Side-chain preferences of a minibinder against ribonuclease VapC

Target, the bacterial ribonuclease VapC: MILLDTSLLIDCLTGPKRSAPAVRRAIEQGERIVLCTLVLYEWLRGPRTPAELLAQEALFPRNSALDFGPEEAATAARLYRAVPRSRGRELDLAIAATAISMDARLWTLNQEDFRDVPELHLESPH

Starting minibinder, 87 residues: SKETERIVAKLLKIARKIVKLYQEMVAGGEKLKGGKVTPEEQEAFDEFMETIKESGNPNLHIIVIFELTDEETAIFSMLYLLYRKSQ

Co-folded model of the target and the binder:
Amino acid sequence: MILLDTSLLIDCLTGPKRSAPAVRRAIEQGERIVLCTLVLYEWLRGPRTPAELLAQEALFPRNSALDFGPEEAATAARLYRAVPRSRGRELDLAIAATAISMDARLWTLNQEDFRDVPELHLESPH
Amino acid sequence: SKETERIVAKLLKIARKIVKLYQEMVAGGEKLKGGKVTPEEQEAFDEFMETIKESGNPNLHIIVIFELTDEETAIFSMLYLLYRKSQ
């Protein structure tokens, strides 16, 4: 299972779509690609066109997004206490907690934002 | 794999047929009725979904959408969501 962070999702569906080939290859290899509700929130609040919103729903429907529940909340709180400068990183840590809870590999273009998070399976698609 | 490439090529043909059917309807001055795809689009989507099911990879529609142009993607995604909602 591969969880896309918001940076990866944007790079798949907008502009030159540079990350789309990596996601395509993972699907061909039988990998499950998912969003979480926090990534969906960041995507939806941003400057998306109607076409980009339709594509996102067709590719990664909101009802399949991984929830942020009690287990994720407990994990996110543990991570918040474990990492330096955790203030202002609450959303990234909640995304990381969701990946840890689901035993998912996190794909991101922002490796530095997650590199110090314990227990996280962090990967670059590139 | 070559089998996956063959299946994706078949799905792309169906997806582009669906887009063309919609474009021809709109060019003729008509609109979708009742928030549903047309009977021809329905039949084509049924074939599309059966082809995916037979492949054993339920996510092949993602690969197909990534192969479409931006205009095709907007049309196909809208119709796909209408089809899925009605099932």

The site is mostly helical. Target Ala20, Val23, Ile27, Leu54, Ala58 and Leu59 offer a nonpolar surface, with charged Lys17, Arg24 and Glu28 alongside. Binder helix 3 lies across target Ile27 and Leu59, while helix 4 covers target Leu54 and Ala58. All structures and binding outcomes here are computed predictions, not measurements. Each candidate is built on the running best, initially the starting design.

1. The predicted effect of I63R+S77Y on affinity is strongly detrimental. In the starting design, binder Ile63 rests against target Arg24, Ile27 and Glu28, and binder Ser77 against target Leu54. The candidate cannot be placed reliably on the target, so it has no new contacts to read. Arginine may be repelled by target Arg24, or tyrosine may be too bulky, but the two effects cannot be separated. Neither substitution is kept.

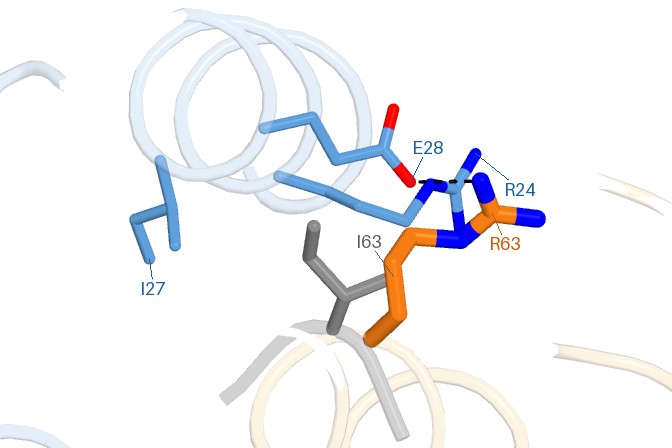
Binder I63R, with the old side chain in gray, the new one in orange, and target Arg24, Ile27 and Glu28 in blue. Dashes in these pictures mark polar contacts in a single prediction; the text follows the consensus of the predictions, so the two can differ.

2. For I62L+E67R, modelled affinity is compromised. Binder Leu62 touches target Ile27 and Leu59, as isoleucine does. Binder position 67 trades a salt bridge with target Arg24 for one with Glu28, leaving a positive charge beside Arg24. Binder Phe66 picks up target Cys12, but binder Asn57 and His61 lose their hydrogen bonds to the target backbone. Either repulsion or altered shape could unsettle the fit, and the starting design stays.

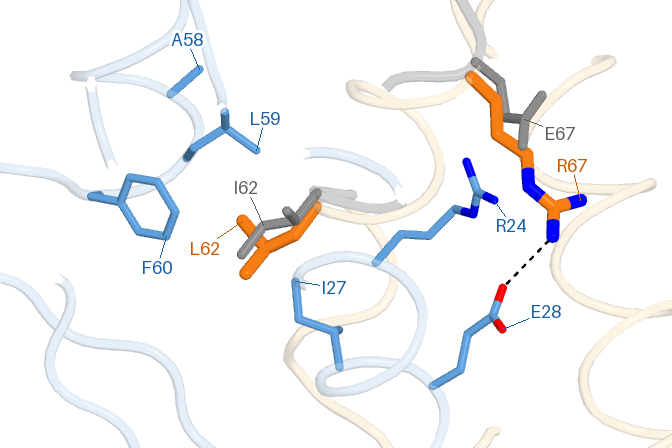
Binder I62L+E67R with target Arg24, Ile27, Glu28 and Leu59.

3. The E67W+M78Y pair is predicted to lower affinity for the target. Binder Trp67 lies against target Arg24 in place of the salt bridge, while binder Tyr78 only grazes target Leu54, where methionine makes proper contact. Either loss could matter, and both substitutions are dropped.

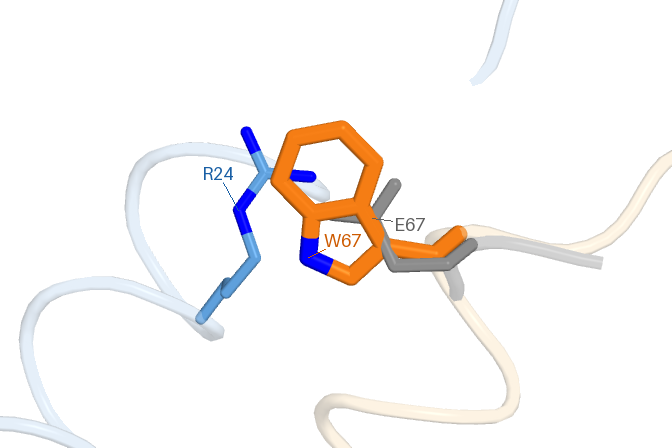
Binder E67W beside target Arg24.

4. With N59Q, the binder is predicted to bind much more strongly than the running best. Asn59, in a binder loop, hardly reaches target Ile27. Glutamine, one methylene longer, settles against target Ile27, Arg32 and Ile33 and hydrogen bonds to the Ile33 backbone. The extra reach probably lets the amide anchor the loop to a target strand, outweighing the contact that binder Leu81 loses with target Ala58. N59Q is carried forward.

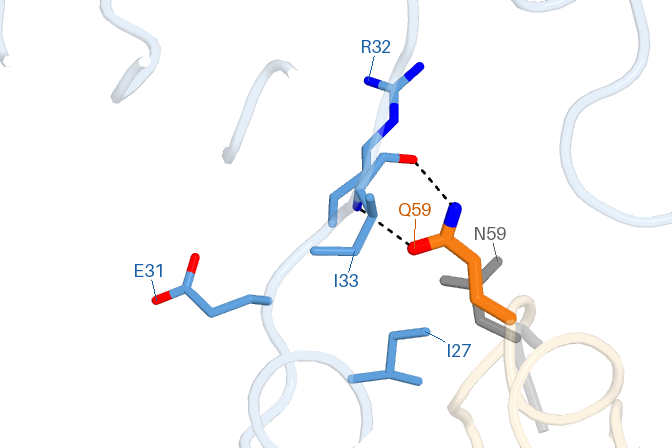
Binder N59Q with target Ile27, Glu31, Arg32 and Ile33.

5. The expected effect of I63K on affinity is strongly detrimental. Binder Lys63 still lies against target Arg24, Ile27 and Glu28, and adds a salt bridge to Glu28. Binder Phe66 and Arg84 gain contacts too, but binder Glu67 loses its bridge to target Arg24. A likely reason for the drop is that a charge sits poorly over nonpolar Ile27, at a cost the new ion pair does not repay. The candidate is set aside.

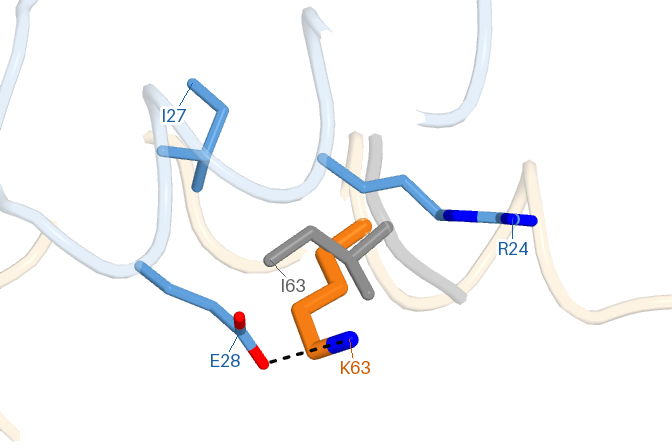
Binder I63K among target Arg24, Ile27 and Glu28.

6. For N57M+E67F, predicted affinity is severely compromised. Binder Asn57 hydrogen bonds from its loop to the backbone of target Ile27, whereas methionine lacks the amide and finds no lasting contact. Binder Phe67 stays against target Arg24 but cannot form a salt bridge. Losing the loop anchor is a plausible cause, though this pair does not isolate it. Neither is kept.

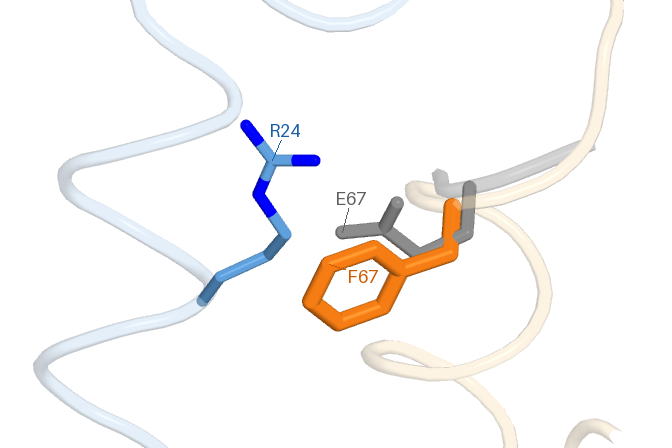
Binder E67F next to target Arg24.

7. The I63V+F66L pair boosts predicted affinity for the target. Both helix 3 side chains shrink while staying hydrophobic. Binder Val63 retains target Arg24, Ile27 and Glu28. Binder Leu66 keeps phenylalanine's contacts with target Ala20, Val23 and Leu59, and now also meets Arg24, hydrogen bonding to it through its own backbone. Binder Leu81 regains target Ala58. Smaller side chains may let the helix seat better, and the credit belongs to the pair, which joins the running best.

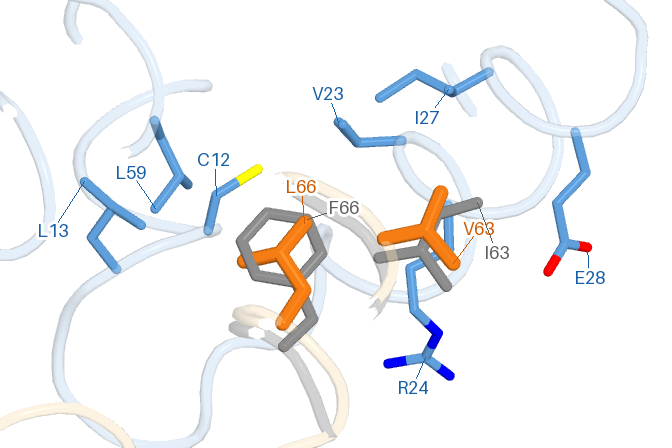
Binder I63V+F66L with target Val23, Arg24, Ile27, Glu28 and Leu59.

8. With H61M+L81F, the binder is expected to bind more weakly than the running best. Binder His61 hydrogen bonds to the backbone of target Ala58, a residue that methionine merely brushes. On helix 4, binder Leu81 spans target Leu54, Glu57 and Ala58, while phenylalanine reaches only Leu54. Binder Ile65 picks up Ala58, apparently too little to compensate. His61 and Leu81 stay.

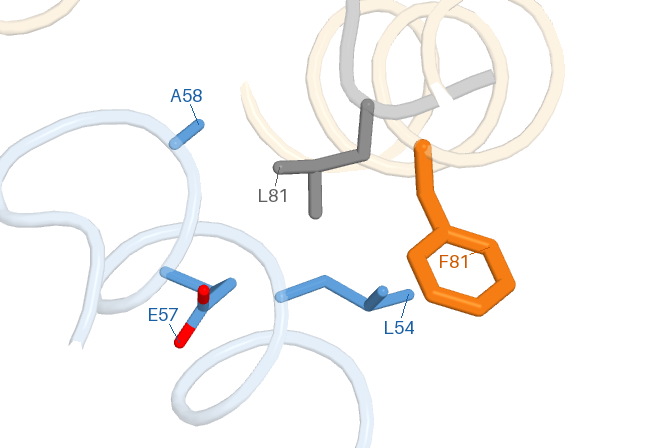
Binder L81F facing target Leu54, Glu57 and Ala58.

9. The computed effect of Q59G on affinity is detrimental. Without a side chain, binder position 59 loses target Arg32 and Ile33, including the backbone hydrogen bond, and scarcely meets Ile27. Like the asparagine result, this suggests that reach matters here. Gln59 is retained.

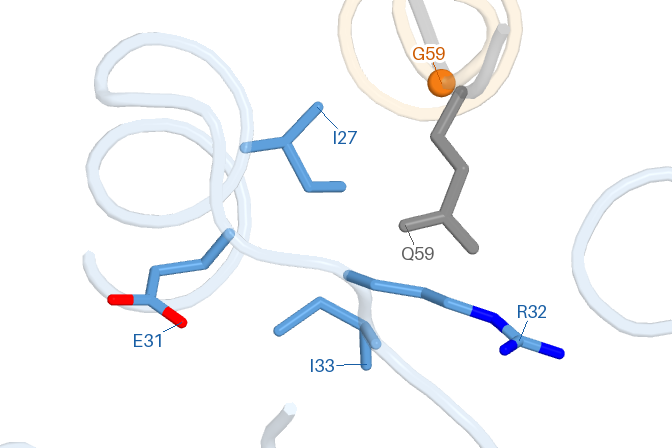
Binder Q59G near target Ile27, Glu31, Arg32 and Ile33.

10. For V8I+V63I, predicted affinity is reduced. On binder helix 1, Ile8 makes fuller contact with target Glu28 than valine does, but binder Thr4 and position 63 both lose that residue. Binder Ile63 keeps target Arg24 and Ile27, while binder Leu66 loses its packing and hydrogen bond with Arg24. Added bulk at either position may crowd this corner. Both valines stay.

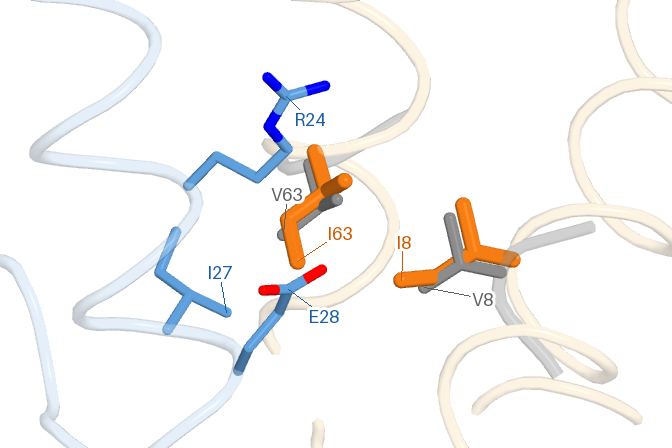
Binder V8I+V63I with target Arg24, Ile27 and Glu28.

11. The A74V substitution leaves modelled affinity about the same. Ala74, on binder helix 4, just skims target Ala51, and valine does little more with Ala51 and Leu54. Binder Ile65 gains target Ala58 without evident benefit. Position 74 seems peripheral, and alanine stays.

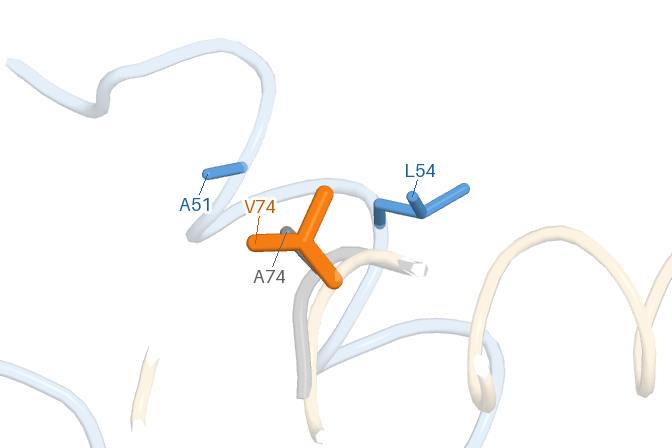
Binder A74V beside target Ala51 and Leu54.

12. With A74L, the binder is predicted to bind about as strongly as the running best. Binder Leu74 is long enough to rest on target Ala51, and binder Ile65 again meets target Ala58. Even real contact from position 74 seems to be worth little, and the substitution is not kept.

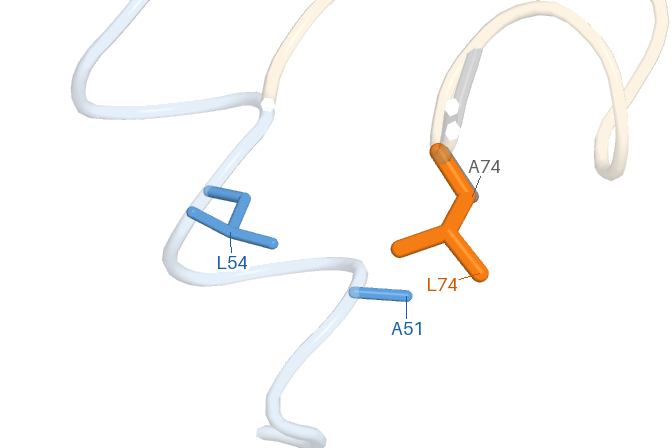
Binder A74L beside target Ala51 and Leu54.

13. Essentially no effect on affinity is expected from I7T+T73I. Binder position 7, on helix 1, has no persistent target contact with either side chain. On helix 4, binder Thr73 grazes target Ala55, and isoleucine only grazes Ala55 and Lys17. The interface hardly changes, and the running best stands.

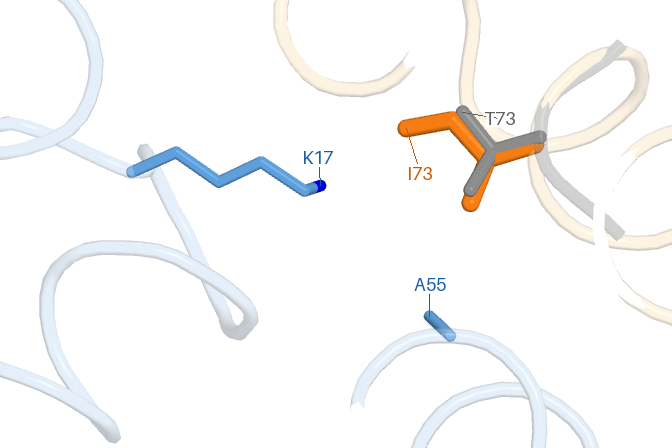
Binder T73I with target Lys17 and Ala55.

14. For V63D+L66A, computed affinity is severely compromised. In the running best, binder Val63 and Leu66 together cover target Ala20, Val23, Arg24, Ile27, Glu28 and Leu59. The candidate has no trustworthy bound structure, so the explanation is inference. Aspartate would put a negative charge by target Ile27 and Glu28, and alanine would leave nonpolar surface uncovered. Both are discarded.

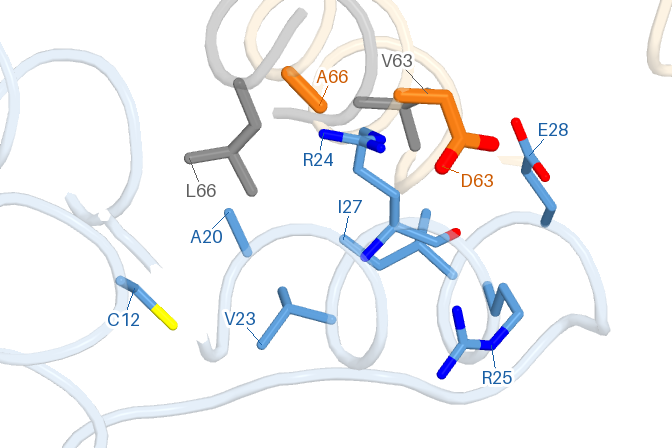
Binder V63D+L66A laid onto the earlier design's pose, with target Ala20, Val23, Arg24, Ile27 and Glu28.

15. The I62L substitution sharply lowers predicted affinity for the target. Either side chain at binder position 62 touches target Ile27, Leu59 and Phe60, so those contacts do not explain the drop. Nearby, binder Gln59 loses target Ile27 and binder Leu66 loses target Ala20. Isoleucine's branch close to the backbone may help set the fit for its neighbors. This also suggests that I62L contributes to the loss in candidate 2. Ile62 stays.

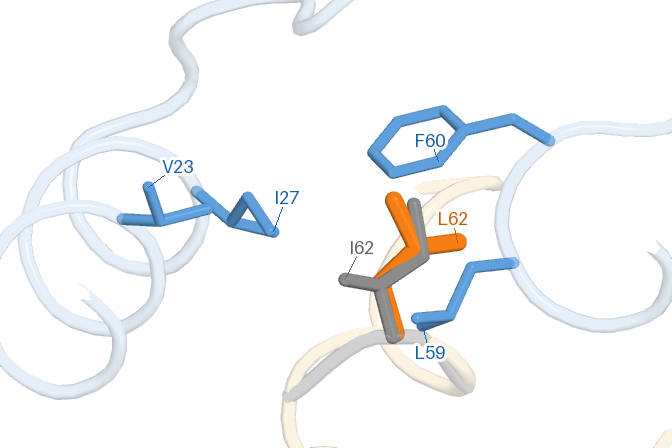
Binder I62L among target Val23, Ile27, Leu59 and Phe60.

16. With E67L+T73M, the binder is predicted to bind more strongly than the running best. Binder Leu67 stays against target Arg24, giving up the salt bridge but also removing a negative charge near target Glu28. Binder Met73 lies along target Lys17 and Ala55, where threonine and isoleucine fall short. Binder Leu66 loses its backbone hydrogen bond to Arg24, so that bond appears dispensable. The gain could come from relieved repulsion, methionine's reach or both, and the pair is carried forward.

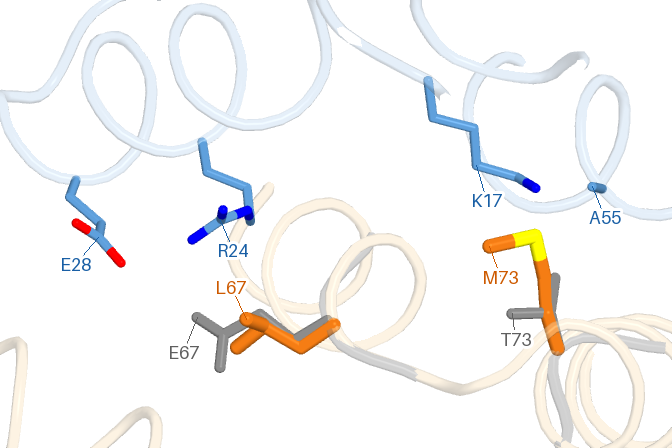
Binder E67L+T73M with target Lys17, Arg24, Glu28 and Ala55.

17. The predicted effect of I62F on affinity is detrimental. Binder Phe62 keeps target Ile27, Leu59 and Phe60 and adds Val23. However, binder Gln59 loses target Ile27, and binder Leu66 exchanges target Leu59 for Cys12. As with leucine, a different shape here seems to disturb the neighbors, and Ile62 is retained.

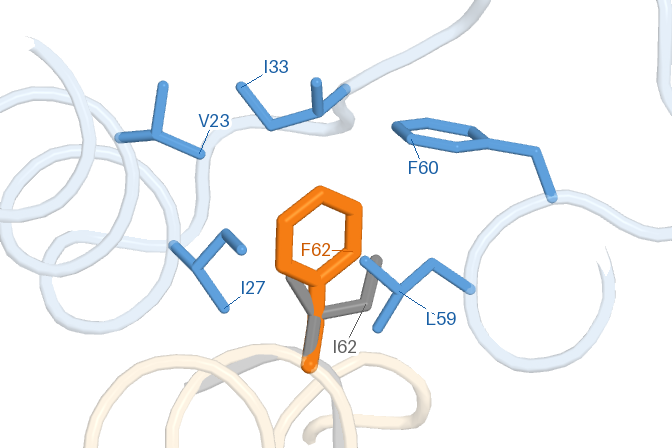
Binder I62F with target Val23, Ile27, Ile33, Leu59 and Phe60.

The overall best is candidate 16, which carries N59Q+I63V+F66L+E67L+T73M. Its interface is modelled with confidence, and it is predicted to bind far better than the starting design.

Final sequence: SKETERIVAKLLKIARKIVKLYQEMVAGGEKLKGGKVTPEEQEAFDEFMETIKESGNPQLHIVVILLLTDEEMAIFSMLYLLYRKSQ

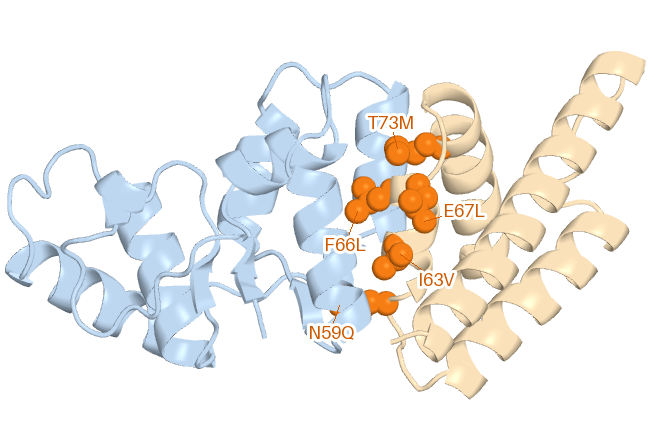
The final complex, with the target in pale blue, the binder in pale orange and side chains that differ from the start as orange spheres.

For this target, the predictions favor an aliphatic core on binder helix 3, covering target Val23, Ile27 and Leu59. That means isoleucine at binder position 62, with valine at 63 and leucine at 66 supported as a pair. The clearest single gain is glutamine at binder position 59, long enough to hydrogen bond to the backbone of target Ile33. Binder Leu67 and Met73, also supported as a pair, lie against target Arg24 and Lys17 respectively.

The predictions also favor keeping binder Asn57 and His61 for their bonds to the target backbone, and Leu81 for its packing, although each is changed only alongside another residue. Binder Asp70 pairs with target Lys17 but is untested, and enlarging binder Ala74 makes little difference. They disfavor charge at binder position 63, leucine or phenylalanine at 62, and a short side chain at 59. Arginine and aromatics at 67 also deserve caution, since they appear only in pairs predicted to bind more weakly.